# A nanobody against a Methyloceanibacter kinase domain

The surface this nanobody covers is a helix and a neighboring strand of an aspartate/glutamate/uridylate kinase domain-containing protein from Methyloceanibacter.

Target: MNAPLPTSASRRHASAARPAVVKLGGSVVRAGTLNGWLDVIADAQRPIVLVPGGGALADEVRDCQRQLGFGDVTAHRMALLAMDQLAWAIAGMRPGYEVGTAVEDLCATLQRGLIAVWAPPRWSRTGRISKRRGG

Starting nanobody: QVQLQESGGGLVQPGGSLRLSCAASGSIESINLVGWYRQAPGKQREQVATITKRNRRGYADSVKGRFTISRDNAKNTVYLQMNSLKPEDTAVYYCNAANLDDNGRPERSWGQGTQVTVSS

Modelled complex:
Amino acid sequence: MNAPLPTSASRRHASAARPAVVKLGGSVVRAGTLNGWLDVIADAQRPIVLVPGGGALADEVRDCQRQLGFGDVTAHRMALLAMDQLAWAIAGMRPGYEVGTAVEDLCATLQRGLIAVWAPPRWSRTGRISKRRGG
Amino acid sequence: QVQLQESGGGLVQPGGSLRLSCAASGSIESINLVGWYRQAPGKQREQVATITKRNRRGYADSVKGRFTISRDNAKNTVYLQMNSLKPEDTAVYYCNAANLDDNGRPERSWGQGTQVTVSS
């Protein structure tokens, strides 16, 4: 007497309740296809969490590193921040895209039928509080 | 993964017209987005026109009013009608299919490209 397997309509409703995570790396931006992918994502009619790469902004980190001479750890941190910059750019380009940092933010965005653009914390909130003095 | 074949490129005088075709190896009705892109020598590839699964169309500002994208699901083909062609439209034109799979992973396919030359 177990429940039958979902029908195609029921499966579509269950699938729509489970978010897809879409990663758009820097190559997507460099290939000039970002706007097309944003149209695909908006047209998908399912919950989506978007994880953007840094694109051209991250490329500039390498140029800055060459010119200013800072190390790879610093360059890595800057590249993570460039991903956040692209996240905000996407939200500014398109209605229906909303940046979130915590899982709760993402869930709230998805419940409103919007696309969640994930900009996870690059420093923990406790890590920021524990930041070394005289840095 | 869908395979794409472009055709319809060629040499045309300024003010002329061409129609590009992008034939897909499978059903285009299920493809989330099909688009035309172009790349001129020494320039970055740029989006020209796109059409989504739900027939939302997008155009680059440089081609609005002159180019029209359409699709024929029965023929599994996407078209780009190019009117009032200018020398600046000279490029290799590529067809691209973009999909998200059931897990949300991006998939894309490019055609081989077709040359369009607009020359006096």

The target's helix presents Thr33, Gly36, Trp37, Val40 and the acidic Asp43, with Gln45 in the loop beyond and Val22 on the strand. Numbering runs sequentially along each chain, not by an antibody scheme. All structures and binding changes here are computed, and none is confirmed by measurement. Each variant is compared with its parent, the best design so far.

## L33Y and D102I

The binder's Leu33, in CDR1, rests against target Gly36 and Val40, while Asp102, in CDR3, has no lasting contact. Together, the replacements are predicted to loosen binding. No reliable pose emerges. Tyrosine may be too bulky here, but the two effects cannot be separated.

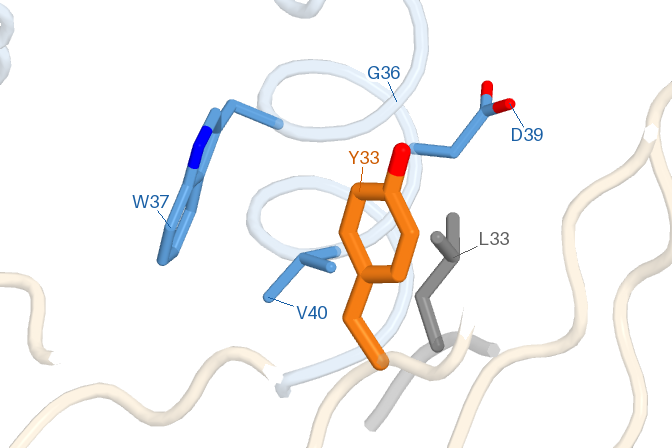
L33Y near target Gly36, Trp37, Asp39 and Val40, with the old side chain gray, the new one orange and target residues blue. In every panel, a dashed line is a polar contact in that particular model; the text follows the consensus of the predictions, so the two can differ.

## N99W

The binder's Asn99, in CDR3, only grazes target Trp37. The computed binding verdict is an improvement, so N99W enters the parent. Tryptophan also just brushes Trp37, leaving the gain unexplained locally, though binder Arg54 adds a backbone hydrogen bond to target Asp43.

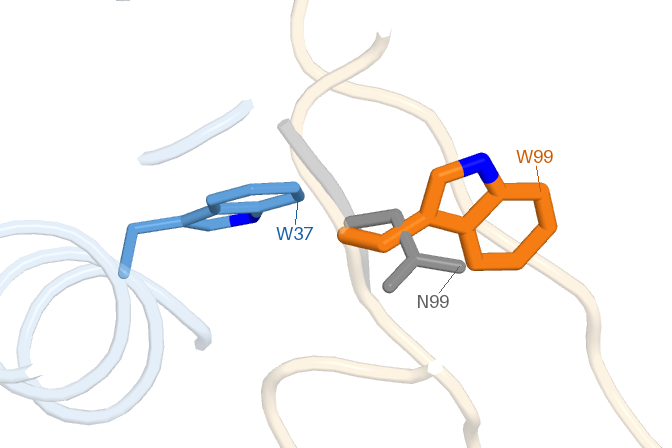
N99W beside target Trp37.

## N32F

The binder's Asn32, in CDR1, lies against target Val40. Relative to the parent, N32F is expected to bind far worse. The complex cannot be modelled with confidence. Although valine is a hydrophobic partner, there may be no room for a ring.

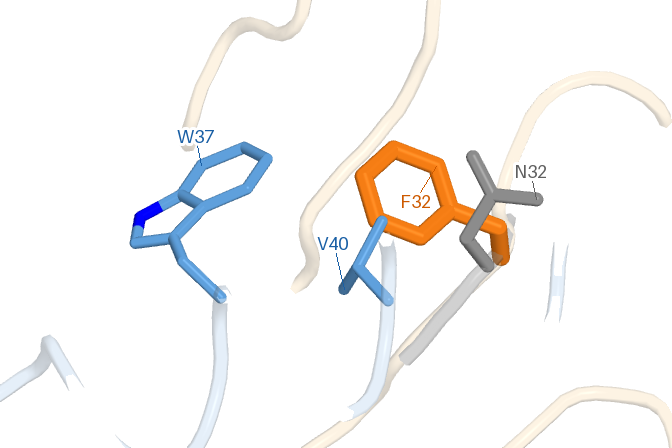
N32F laid onto the parent's pose, with target Trp37 and Val40.

## A98P

The binder's Ala98, in CDR3, sits against target Trp37. With A98P, the parent is predicted to remain much the better binder. The variant finds no dependable pose. Proline restricts the backbone and removes its amide hydrogen, which could distort the base of the loop.

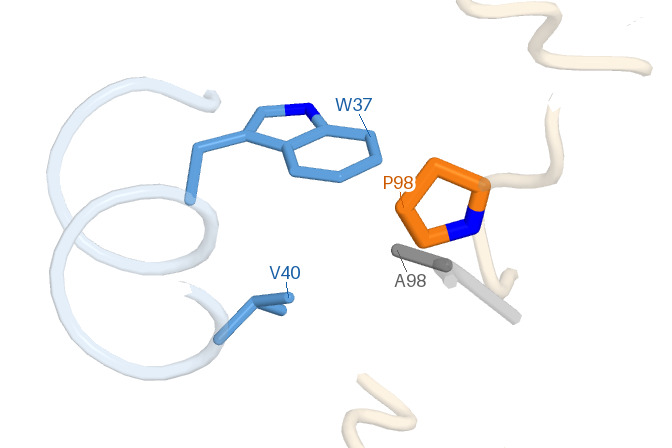
A98P laid onto the parent's pose, with target Trp37 and Val40.

## K53S

The binder's Lys53, in CDR2, makes glancing contact with target Asp43. K53S tightens predicted binding and is carried forward. Serine holds no steady contact, but binder Arg56 gains a salt bridge to Asp43 as Arg54 loses its backbone hydrogen bond there. Removing lysine may let a better-placed positive charge reach the acid.

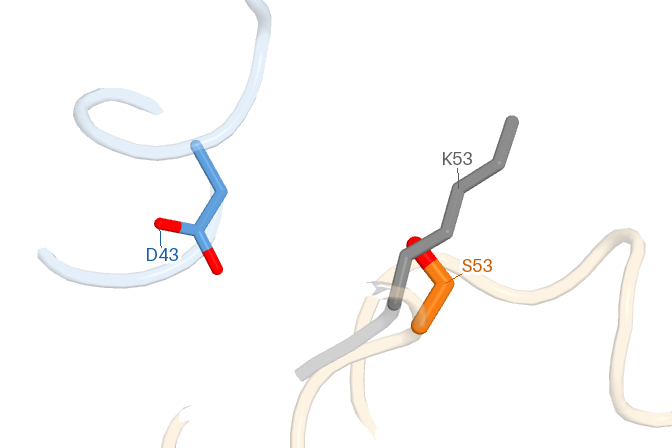
K53S near target Asp43.

## L33W

Binder Leu33, against target Gly36 and Val40, now changes alone. The computed verdict is much worse binding. No trustworthy pose results. Glycine lets a partner approach the helix closely, and a large ring probably prevents that close fit, as tyrosine may have done.

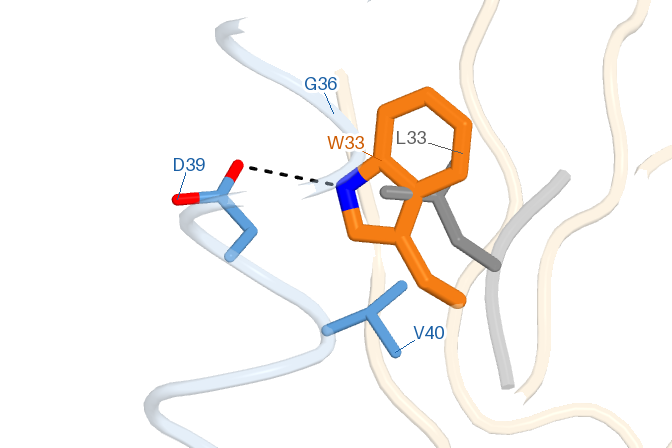
L33W near target Gly36, Asp39 and Val40.

## L33A and G104A

Binder Leu33 covers target Gly36 and Val40, and Gly104, in CDR3, skims target Val21 and Val22. This pair is expected to bind worse than the parent. Ala33 scarcely reaches Val40, Ala104 adds a faint contact with target Ala20, and binder Leu100 loses its packing against Trp37. Lost hydrophobic contact is a plausible cause, though neither replacement is isolated.

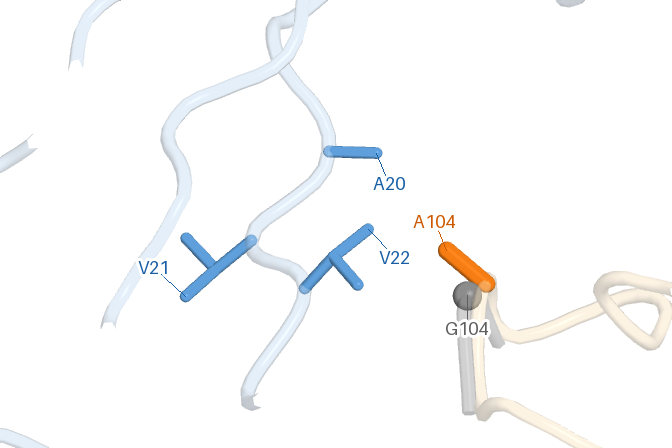
G104A near target Ala20, Val21 and Val22.

## G104A and E107H

In the binder's CDR3, Gly104 skims target Val21 and Val22, and Glu107 grazes target Trp37. With both replaced, the parent is outperformed in the prediction, so both are kept. Ala104 lightly meets Ala20, Val21 and Val22, and His107 still only grazes Trp37. These contacts explain little, but the result points to L33A as the previous variant's liability.

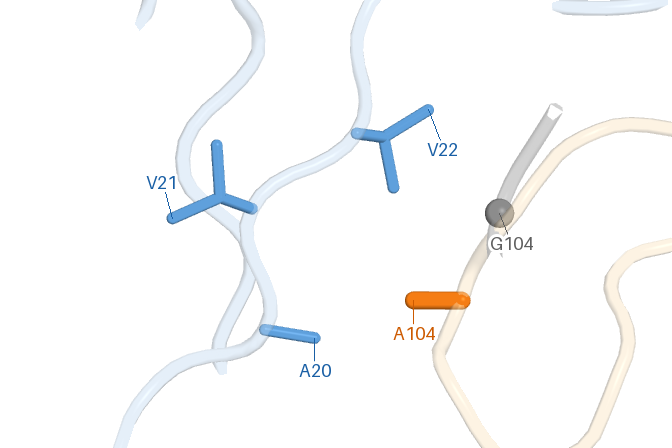
G104A alongside target Ala20, Val21 and Val22.

## N96D and N103E

At the base of the binder's CDR3, Asn96 brushes target Thr33, while Asn103, further along, has no stable partner. The pair is predicted to loosen binding greatly. Neither acid makes a lasting contact, although binder Arg108 gains packing and a hydrogen bond with Thr33. The contacts do not account for the loss.

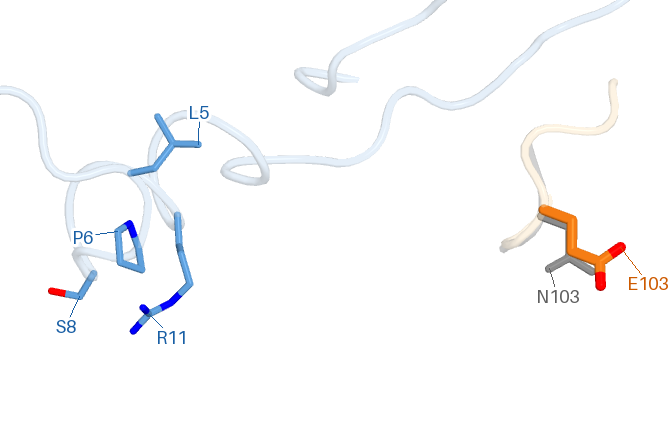
N103E with target Leu5, Pro6, Ser8 and Arg11.

## N32S

Binder Asn32 leans on target Val40. The computed verdict for N32S is steady binding, and the parent stays. Serine keeps that contact, binder Asp102 gains a backbone hydrogen bond to target Arg46, and Leu100 loses its packing with Trp37. A small side chain seems sufficient here.

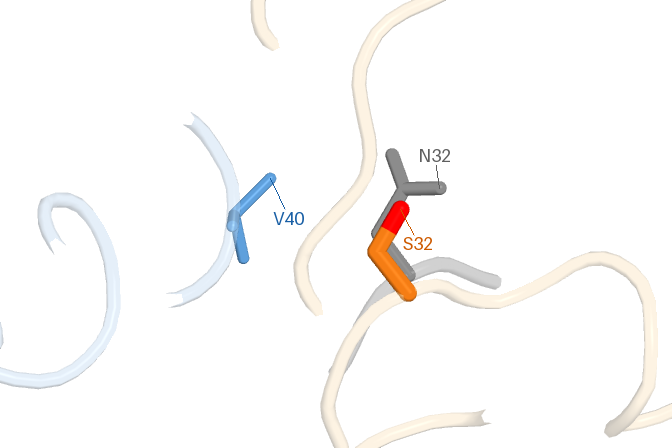
N32S beside target Val40.

## R54F and D102K

The binder's Arg54, in CDR2, lies along target Asp43 and Gln45 and hydrogen-bonds to the latter, while Asp102 grazes target Arg46. The variant is expected to bind far worse than the parent. Its pose is uncertain. Phenylalanine cannot supply that hydrogen bond, and lysine might repel Arg46, so either could be responsible.

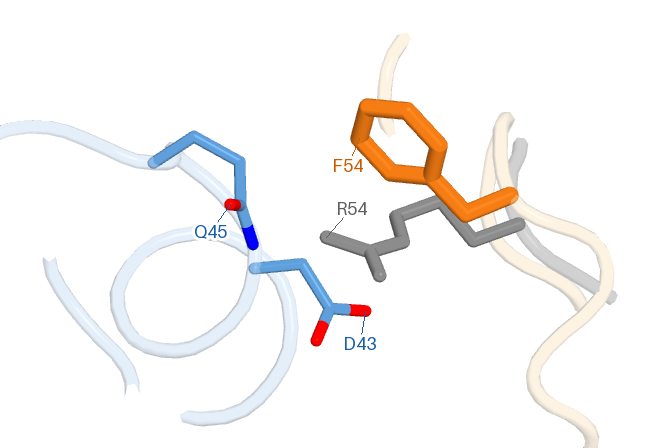
R54F near target Asp43 and Gln45.

## A98L

Binder Ala98 contacts target Trp37. With A98L, the parent is roughly matched in predicted binding and remains in place. Leucine reaches Gly36 and Val40 as well as Trp37. The site evidently has room for it, but wider contact does not guarantee a gain.

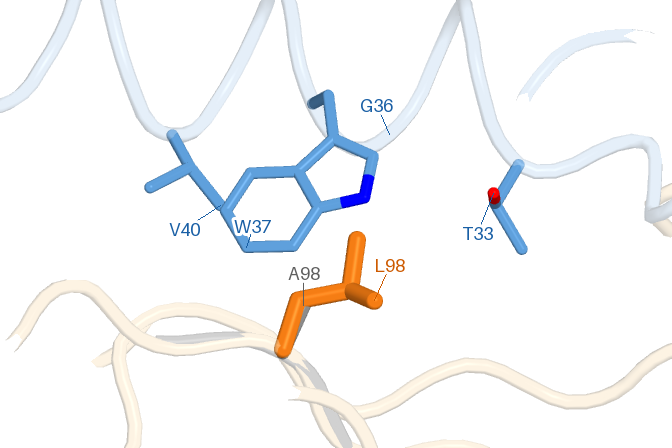
A98L with target Thr33, Gly36, Trp37 and Val40, the parent laid onto the new pose.

## R56V and N103D

The binder's Arg56, in CDR2, forms a salt bridge with target Asp43 but also lies near the like-charged target Arg94. Binder Asn103 has no steady contact. The pair roughly preserves predicted binding and is not kept. Neither new residue engages the target, and the pose shifts. Binder Asn32 and Ser53 now hydrogen-bond to Asp43, while Leu100 and Pro106 lose packing with target Trp37 and Leu24, respectively. The new bonds and relief from repulsion may offset the losses.

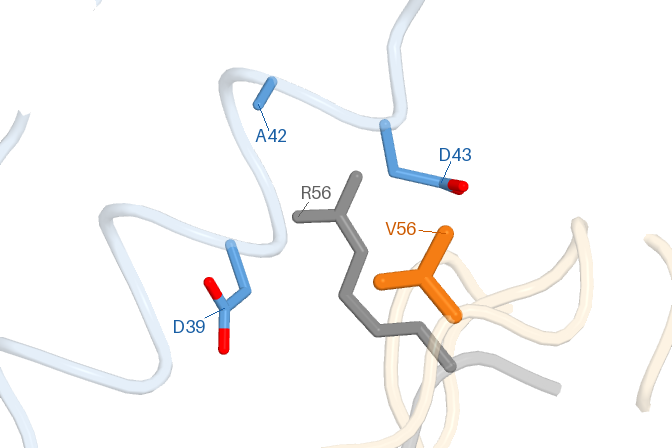
R56V near target Asp39, Ala42 and Asp43.

## A98L and A104W

Binder Ala98 meets target Trp37, and Ala104 lightly touches target Ala20, Val21 and Val22. The computed verdict is improved binding, and both replacements are retained. Leu98 spans Thr33, Gly36, Trp37 and Val40, while Trp104 settles against Ala20, Val22 and Arg46. Binder Tyr37 loses its packing with Thr33. Since A98L alone made little difference in this parent, tryptophan probably drives the gain by covering the hydrophobic strand, perhaps helped by leucine.

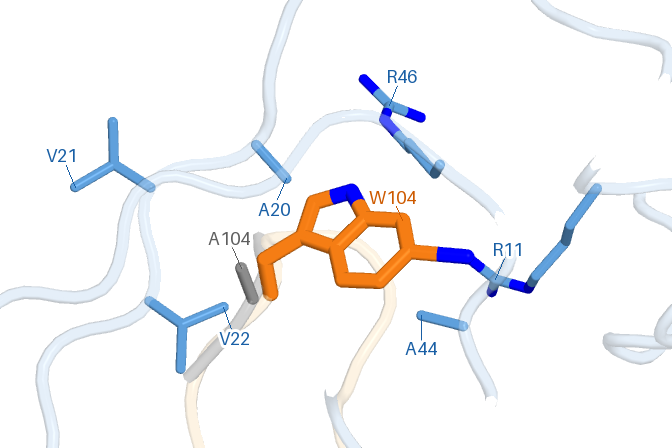
A104W with target Arg11, Ala20, Val21, Val22, Ala44 and Arg46, the parent laid onto the new pose.

## E29W and W99L

The binder's Glu29, in CDR1, has no persistent contact, and Trp99 brushes target Trp37. This variant is expected to bind worse than the parent. Trp29 finds no steady partner and Leu99 still brushes Trp37, so the contacts offer no explanation. The loss fits the earlier benefit of Trp99, but E29W could also contribute.

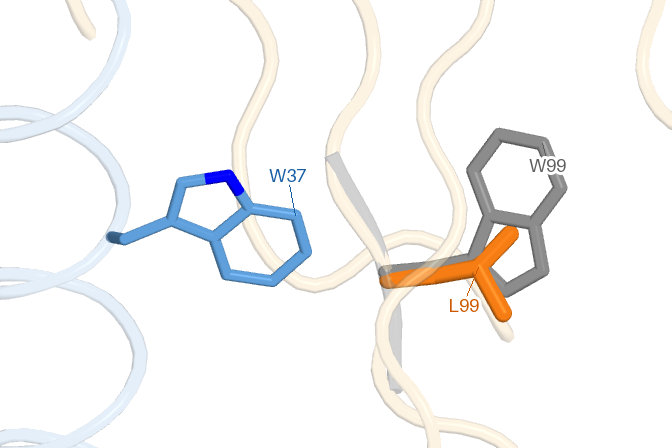
W99L beside target Trp37.

## What the target wants from a binder

The best design carries K53S, A98L, N99W, G104W and E107H. It is predicted to bind far better than the start, with a confidently modelled interface.

Final nanobody: QVQLQESGGGLVQPGGSLRLSCAASGSIESINLVGWYRQAPGKQREQVATITSRNRRGYADSVKGRFTISRDNAKNTVYLQMNSLKPEDTAVYYCNALWLDDNWRPHRSWGQGTQVTVSS

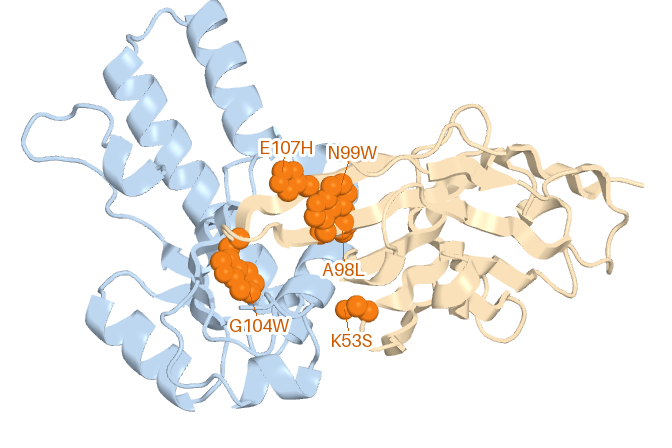
The final complex, with the target pale blue, the binder pale orange and side chains that differ from the start as orange spheres.

The predictions favor hydrophobic coverage of the target's helix and strand. Binder Leu33 fits against Gly36 and Val40, Leu98 and Leu100 lie against Trp37 and Val40, Pro106 meets Leu24 and Trp37, and framework Trp110 covers Thr33. Large aromatics are favored at binder position 104, over Ala20, Val22 and Arg46, and at 99, for less clear reasons.

Target Asp43 suits polar and positive partners. Binder Thr52 supplies a hydrogen bond and Arg56 an apparently replaceable salt bridge, with Arg54 alongside and serine preferred to lysine at 53.

The predictions argue for a small residue at binder position 32 and leucine at 33, and against bulky rings at either or proline at 98. They also disfavor the pairs R54F with D102K and N96D with N103E, without showing which member of each is responsible.